# Side-chain swaps in a nanobody against a ChsH2 OB-fold protein

The starting design was a nanobody that laid its CDR2 loop and adjoining framework across the target's strands, with CDR3 reaching a nearby loop. The target was a ChsH2 C-terminal OB-fold domain-containing protein from Pseudomonadota, possibly just one domain of it. All structures and binding effects here were predicted, and none is an experimental result.

Target: MENAKKSPLGVYNEHLQRGELAYQFSPEAGQPVFYPRVICPYTGSENLEWRISKGLGTVHATTVVHPAQGEPYNVCLVDLDEGFRLMSRVEDMDPMAVKIGQRVRFRAHHPGGDEAPIPVFTALEG

Starting nanobody: EVQLVESGGGLVQAGGSLRLSCVASGIDIEHDMMAWYRQPPGNERDWVATIHGRMTITADSVKGRFTVSRDNAKNTLYLQMNSLEPEDTATYYCWDEGRRIWGQGTLVTVSS

Backbone model:
Amino acid sequence: MENAKKSPLGVYNEHLQRGELAYQFSPEAGQPVFYPRVICPYTGSENLEWRISKGLGTVHATTVVHPAQGEPYNVCLVDLDEGFRLMSRVEDMDPMAVKIGQRVRFRAHHPGGDEAPIPVFTALEG
Amino acid sequence: EVQLVESGGGLVQAGGSLRLSCVASGIDIEHDMMAWYRQPPGNERDWVATIHGRMTITADSVKGRFTVSRDNAKNTLYLQMNSLEPEDTATYYCWDEGRRIWGQGTLVTVSS
């Protein structure tokens, strides 16, 4: 019997559904691997482990998008303490107030319906 | 062999435009977080712009002048640079964040 295995993105999304920010780690390279993939970019092997981020990070880059219609919104790059980066947004604050170097905490955002959850961030309180 | 190859650099007058290309081979960049960096002469490499999926973000210093985009059919990342200033003079590099791969760079020189 052949078992169907979930794709790396499928595994990642299942974790997001549970409120967890999963990433992969290459034990041979000693490095995180993000975005989900089958082949380690450092070694060319499939030897990648799943890990759960503590969800703490730092804003590396931030901008405010001013659409022709609708409210301004934030887009940022966040560096997770585990050493990987992702593109996201900071919620629950003025998008113009998000600053480089700001500490943030992961939250899974559930759009509803059949849409997959996405990672977002909120300001980390001291 | 996996490569990112930049092209499109050159000498241009202030106020001019250039479009840089980064052609990927040996990998498919459609789902990757891709970025442009630049290294001005004698300085460190600075982040310019990032694209992931349909979302983009650009550094404040080039916002409104530079646009990052991707053509998935050609496996190519682009940087459209408008209203160029002498301060934009640098070697521009393509970067695949998840794979940690740099291109070789393409030199842009903006004359006054």

Numbering is sequential along each chain and follows no antibody scheme. The binder's Trp47, Thr50, Met55 and Ile57 covered a largely hydrophobic patch around target Val75, Leu77 and Met87. Its Met33, Tyr37 and Glu97 met target Arg85, while its Arg99 and Arg100 lay by target Arg37 and Tyr42. Each round started from the parent sequence, meaning the best design so far.

## The three CDR loops

Round 1 put alanine in place of both Asp32 and Ile51, and the variant ranked worse. Asp32, in CDR1, had no stable partner, and Ile51, in CDR2, only grazed target Met87. Neither alanine held a contact, although binder Trp47 gained one with target His60. The contacts did not explain the loss.

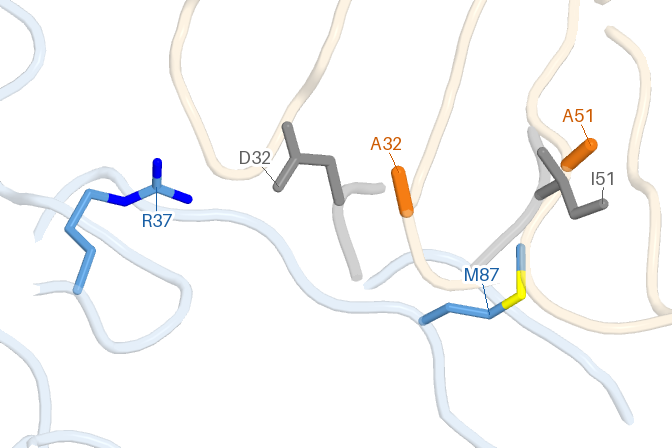
Alanine in place of Asp32 and Ile51, with old side chains gray, new ones orange, and target Arg37 and Met87 blue. In every panel, a dashed line is a polar contact in that particular model; a bond that most other predictions lack is treated as absent in the text.

Round 2, with leucine in place of Ile57 and tyrosine in place of Arg99, ranked about level, so the parent sequence stayed. Leu57 traded target Ala61 and Thr62 for Val75 and Met87. Tyr99 rested on target Pro41 and removed a positive charge beside target Arg37. Even with new hydrogen bonds to target His60 and Thr63, there was no net gain.

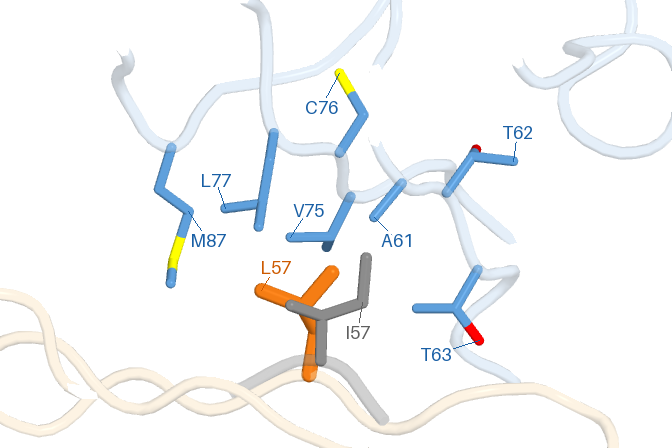
Leucine in place of Ile57, among target Thr63, Val75, Leu77 and Met87.

Round 3 tried valine in place of Met33 and serine in place of Gly98, and was predicted to bind far worse. Met33 had leaned on target Arg85, and Gly98 had brushed target Phe34, Arg37 and Pro41. The variant could not be placed reliably. Valine may have lacked reach, or serine may have crowded CDR3.

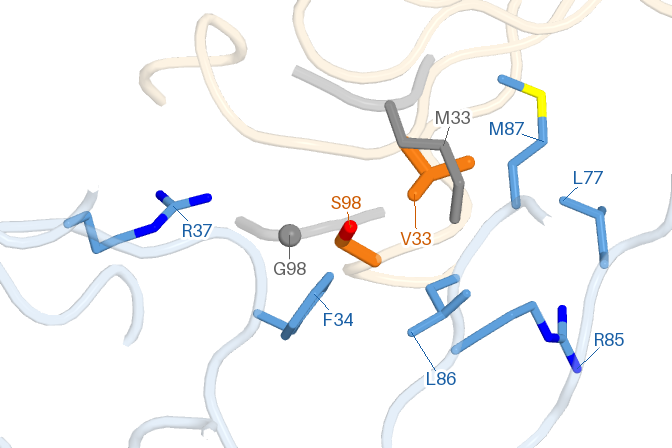
Valine in place of Met33 and serine in place of Gly98, with target Phe34, Arg37 and Arg85.

Round 4 put tyrosine in place of both Asp32 and Arg100, and came out far behind in the prediction. Position 32 still had no partner. Where Arg100 had touched target Tyr42, Tyr100 also reached target Arg37, Pro41 and the Phe34 backbone. However, binder Met33 and Glu97 both lost their packing against target Arg85, which may have outweighed those gains.

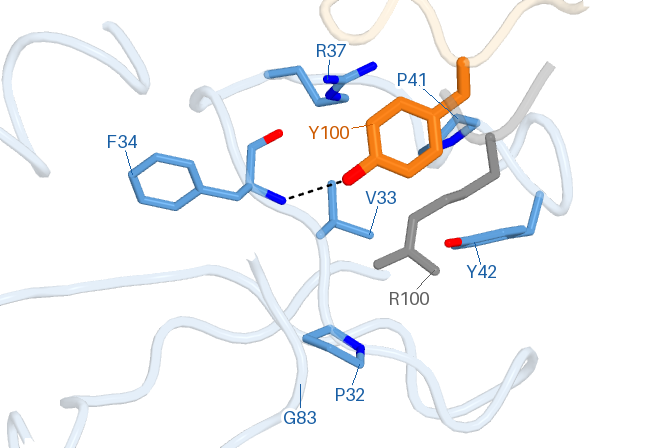
Tyrosine in place of Arg100, with target Phe34, Arg37, Pro41 and Tyr42.

Round 5 brought methionine in place of Ile57 and isoleucine in place of Arg99. It ranked better and became the parent sequence. Met57 left target Ala61 and Thr62 to lie across Thr63, Val75, Cys76, Leu77 and Met87. Ile99 exchanged the like-charge pairing for packing against target Pro41, and binder Tyr37 and Asp60 gained hydrogen bonds to target His60 and Thr63, respectively. Round 2 had made very similar contacts, so the difference perhaps lay in side-chain shape at either position.

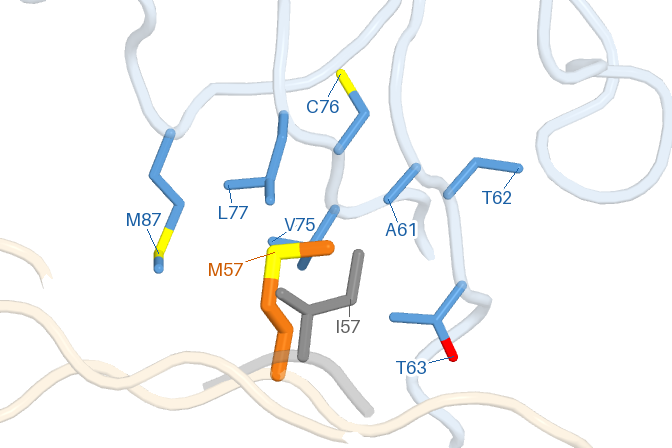
Methionine in place of Ile57, among target Thr63, Val75, Leu77 and Met87.

## The strand face around target Leu77 and Met87

In round 6, aspartate in place of Met33 and phenylalanine in place of Thr50 were predicted to diminish binding sharply. Both old residues had touched target Leu77, with Met33 also on target Arg85 and Thr50 on target Met87. No dependable binding arrangement emerged. Burying a charge and adding a bulky ring were both plausible causes.

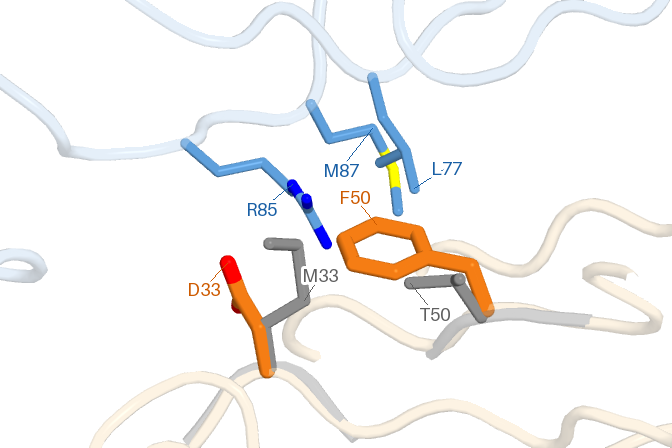
Aspartate in place of Met33 and phenylalanine in place of Thr50, overlaid on the earlier pose by target Leu77, Arg85 and Met87.

Round 7, with alanine in place of Met55 and phenylalanine in place of Met57, ranked far worse. The two methionines had shared target Met87, and without them the nanobody's position was uncertain. Alanine probably left a gap, or the rigid ring could not follow the surface as methionine had.

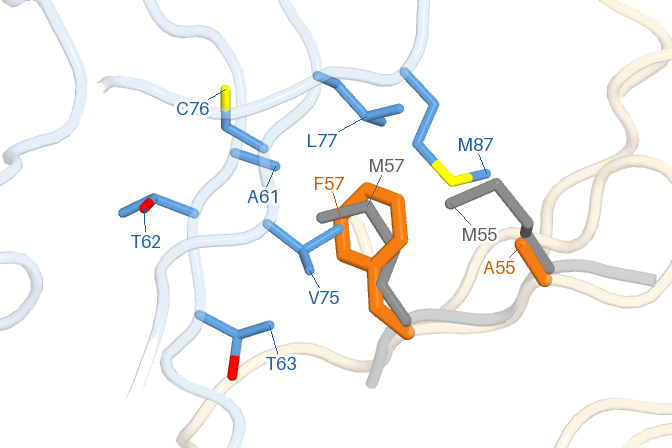
Alanine in place of Met55 and phenylalanine in place of Met57, with target Val75, Leu77 and Met87.

Round 8 used glutamine in place of Met33 and asparagine in place of Thr50, and was expected to give a much weaker binder. Gln33 swapped packing against target Leu77 and Arg85 for hydrogen bonds to the backbone of target Arg85 and Met87. Asn50 kept threonine's partners. The new bonds may not have repaid the cost of stripping water from two amides.

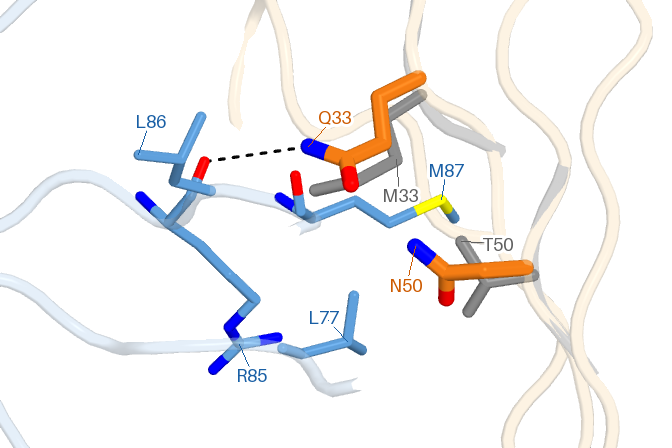
Glutamine in place of Met33 and asparagine in place of Thr50, with target Leu77, Arg85 and Met87.

Round 9 put glycine in place of Arg54 and isoleucine in place of Met57, and was predicted to bind far worse. Position 54 held no contact either way. Ile57 kept all of methionine's partners and added target Thr62, so lost contacts were no explanation. Branched isoleucine may have fitted less comfortably, or glycine may have loosened CDR2.

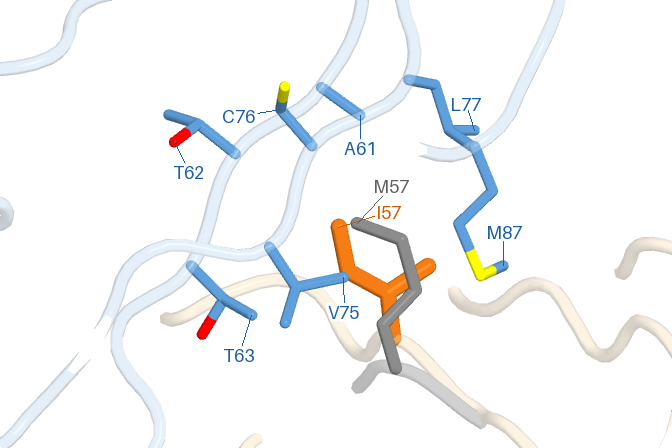
Isoleucine in place of Met57, among target Thr62, Thr63, Leu77 and Met87.

## CDR3 and the edges of the interface

Round 10, with leucine in place of Ile99 and lysine in place of Arg100, came out behind in the prediction. Leu99 still sat on target Pro41. In this parent sequence, Arg100 had hydrogen-bonded to target Gln31 and the Gly83 backbone, whereas Lys100 merely skimmed target Tyr42 and Gly83. The missing bonds or leucine's different shape could have been responsible.

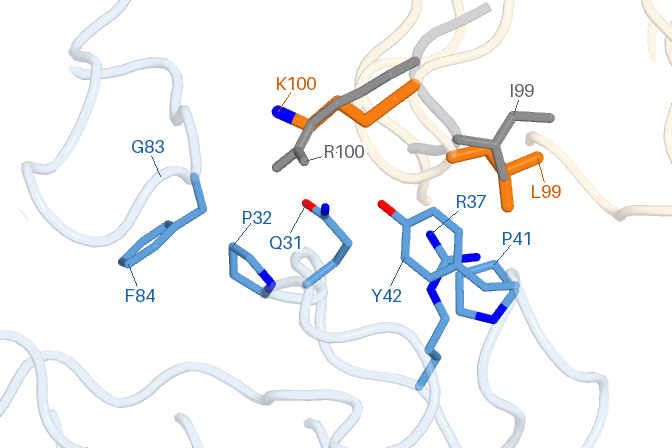
Leucine in place of Ile99 and lysine in place of Arg100, with target Gln31, Pro41, Tyr42 and Gly83.

Round 11 tried histidine in place of Glu97 and lysine in place of Gly98, and ranked far worse. Glu97 had formed a salt bridge with target Arg85, and Gly98 had lain close to target Arg37, Pro41 and Tyr42. No convincing complex was predicted. Removing an acid and adding a long, positive side chain probably suited those target arginines poorly.

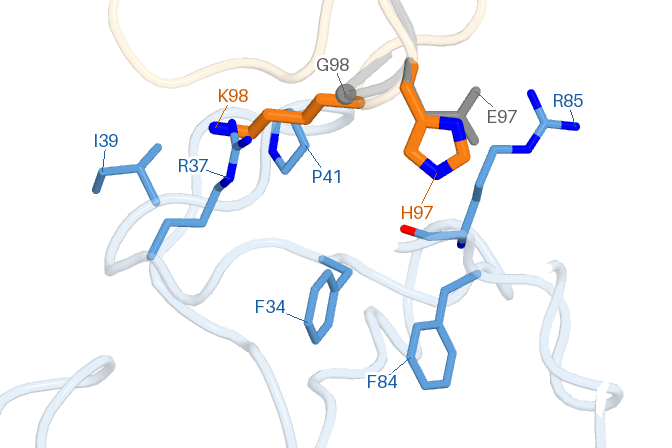
Histidine in place of Glu97 and lysine in place of Gly98, overlaid on the earlier pose by target Arg37, Pro41 and Arg85.

In round 12, glutamate in place of Asp28 and isoleucine in place of Thr58 were predicted to boost binding, and both swaps were kept. Position 28, in CDR1, had no lasting contact before or after. Position 58, in CDR2, retained its hydrogen bond to target Thr63 through the backbone. The contacts left the gain unexplained.

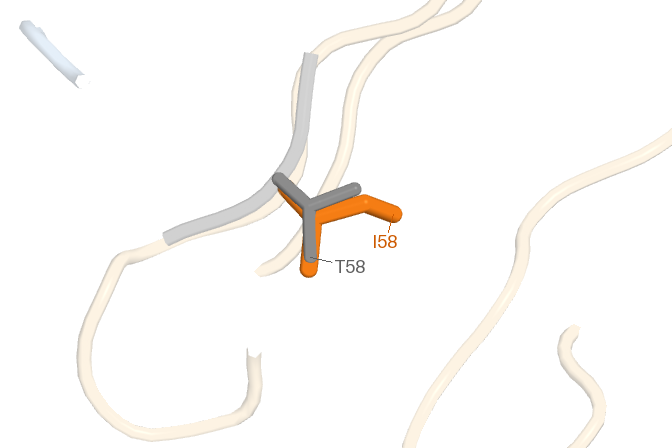
Isoleucine in place of Thr58, with no target residue near enough to draw.

Round 13 put asparagine in place of Asp32 and lysine in place of Arg100. It came out ahead in the prediction and became the parent sequence. Asp32 had by now formed a salt bridge with target Arg37, which Asn32 replaced with a hydrogen bond. Arg100 had been left with only glancing contacts, while Lys100 hydrogen-bonded to the target's Gly83 backbone. Lysine had also featured in the round 10 loss, so either its value depended on context or asparagine supplied the gain.

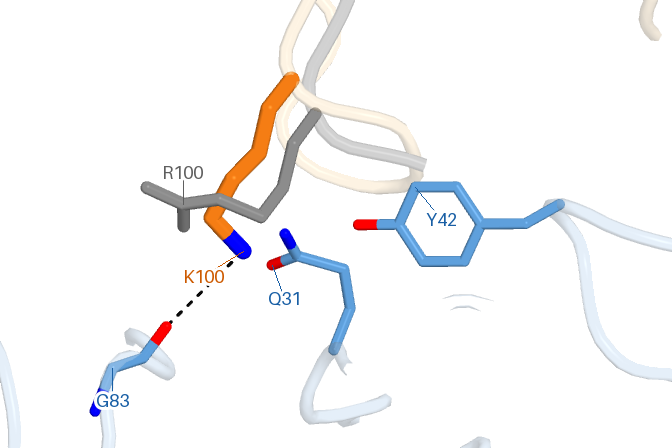
Lysine in place of Arg100, with target Gln31, Tyr42 and Gly83.

## CDR1 and CDR2 over the strands

Round 14, with phenylalanine in place of Met33 and isoleucine in place of Thr50, was expected to give a much weaker binder. Met33 had nestled against target Leu77, Arg85 and Leu86, with Thr50 also on Leu77. The variant found no reliable placement. Both replacements were hydrophobic, which suggested that shape mattered here too.

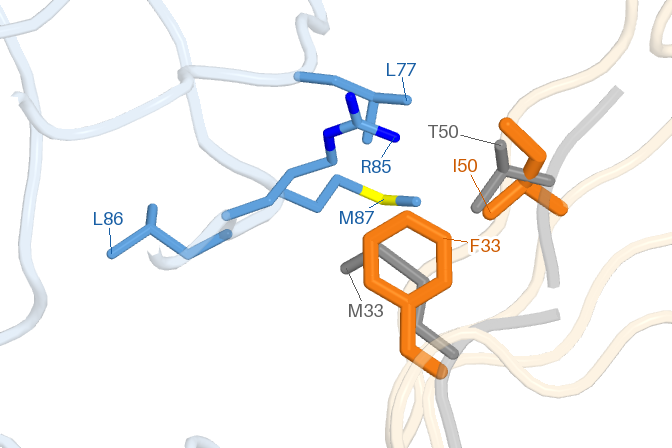
Phenylalanine in place of Met33 and isoleucine in place of Thr50, with target Leu77, Arg85 and Leu86.

Round 15 put aspartate in place of Asn32 and isoleucine in place of Met57, and ranked far worse. Asp32 regained its salt bridge with target Arg37, and Ile57 again added target Thr62. Binder Asp60, though, lost its packing against target Thr63 and its hydrogen bond to the target's Val64 backbone. Together with rounds 5 and 9, this pointed to methionine over isoleucine at 57, although that swap was never tested alone.

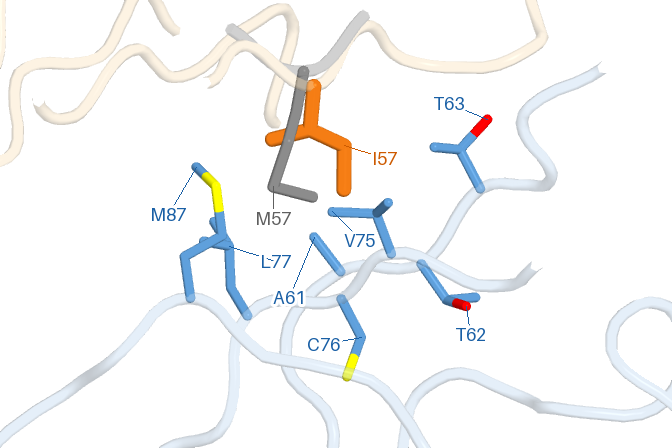
Isoleucine in place of Met57, with target Thr62, Thr63, Val75 and Leu77.

Round 16 used tyrosine in place of Thr50 and tryptophan in place of Met57, and was predicted to bind far worse. Both rings kept the old partners and added more, with Tyr50 hydrogen-bonding to target His60 and Arg85, and Trp57 to the target's Val75 backbone. Meanwhile, binder Asn32, Tyr37 and Ile58 lost hydrogen bonds to target Arg37, His60 and Thr63, respectively. The added bulk probably shifted the nanobody out of its seat.

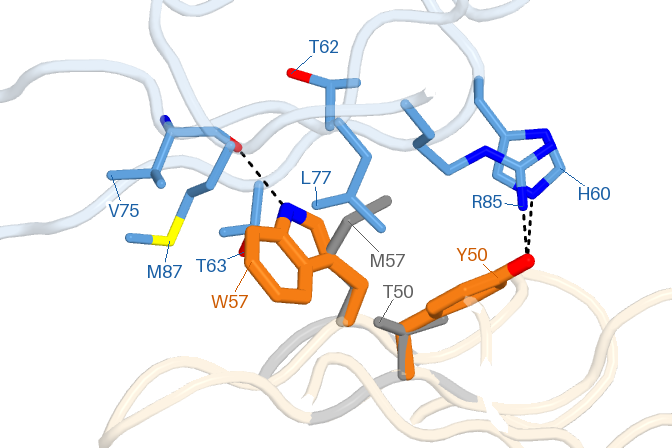
Tyrosine in place of Thr50 and tryptophan in place of Met57, with the old binder overlaid on the new pose by target His60, Val75 and Arg85.

## The whole interface

The best design came from round 13. It carried Glu28, Asn32, Met57, Ile58, Ile99 and Lys100, ranked far better than the start, and had a confidently predicted interface.

Final nanobody: EVQLVESGGGLVQAGGSLRLSCVASGIEIEHNMMAWYRQPPGNERDWVATIHGRMTMIADSVKGRFTVSRDNAKNTLYLQMNSLEPEDTATYYCWDEGIKIWGQGTLVTVSS

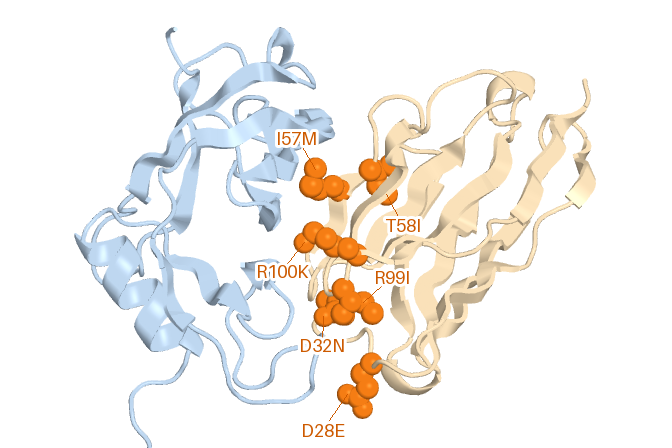
The final complex, with the target pale blue, the binder pale orange, and side chains that differ from the start as orange spheres.

The predictions favored flexible, unbranched hydrophobic side chains over the strands: binder Met57 across target Val75, Leu77 and Met87, and Met33 against target Leu77 and Arg85, with Met55 and a small Thr50 alongside. Around that core, the best design kept acidic Glu97 at target Arg85, Tyr37 at target His60 and Arg85, and Trp47 on the strands. Its Asp60, Lys63 and Ile58 backbone hydrogen-bonded to target Thr63. At the edge, the favored binder combination was neutral Asn32 by target Arg37, tiny Gly98, hydrophobic Ile99 on target Pro41 and Tyr42, and Lys100 at target Gly83.

Because swaps came in pairs, these individual preferences remain inferences. The predictions argued against aromatic bulk at binder positions 33, 50 and 57, polar replacements for Met33, isoleucine at 57, and trading Glu97 and Gly98 for basic residues. They favored preserving the existing fit over adding contacts at its expense.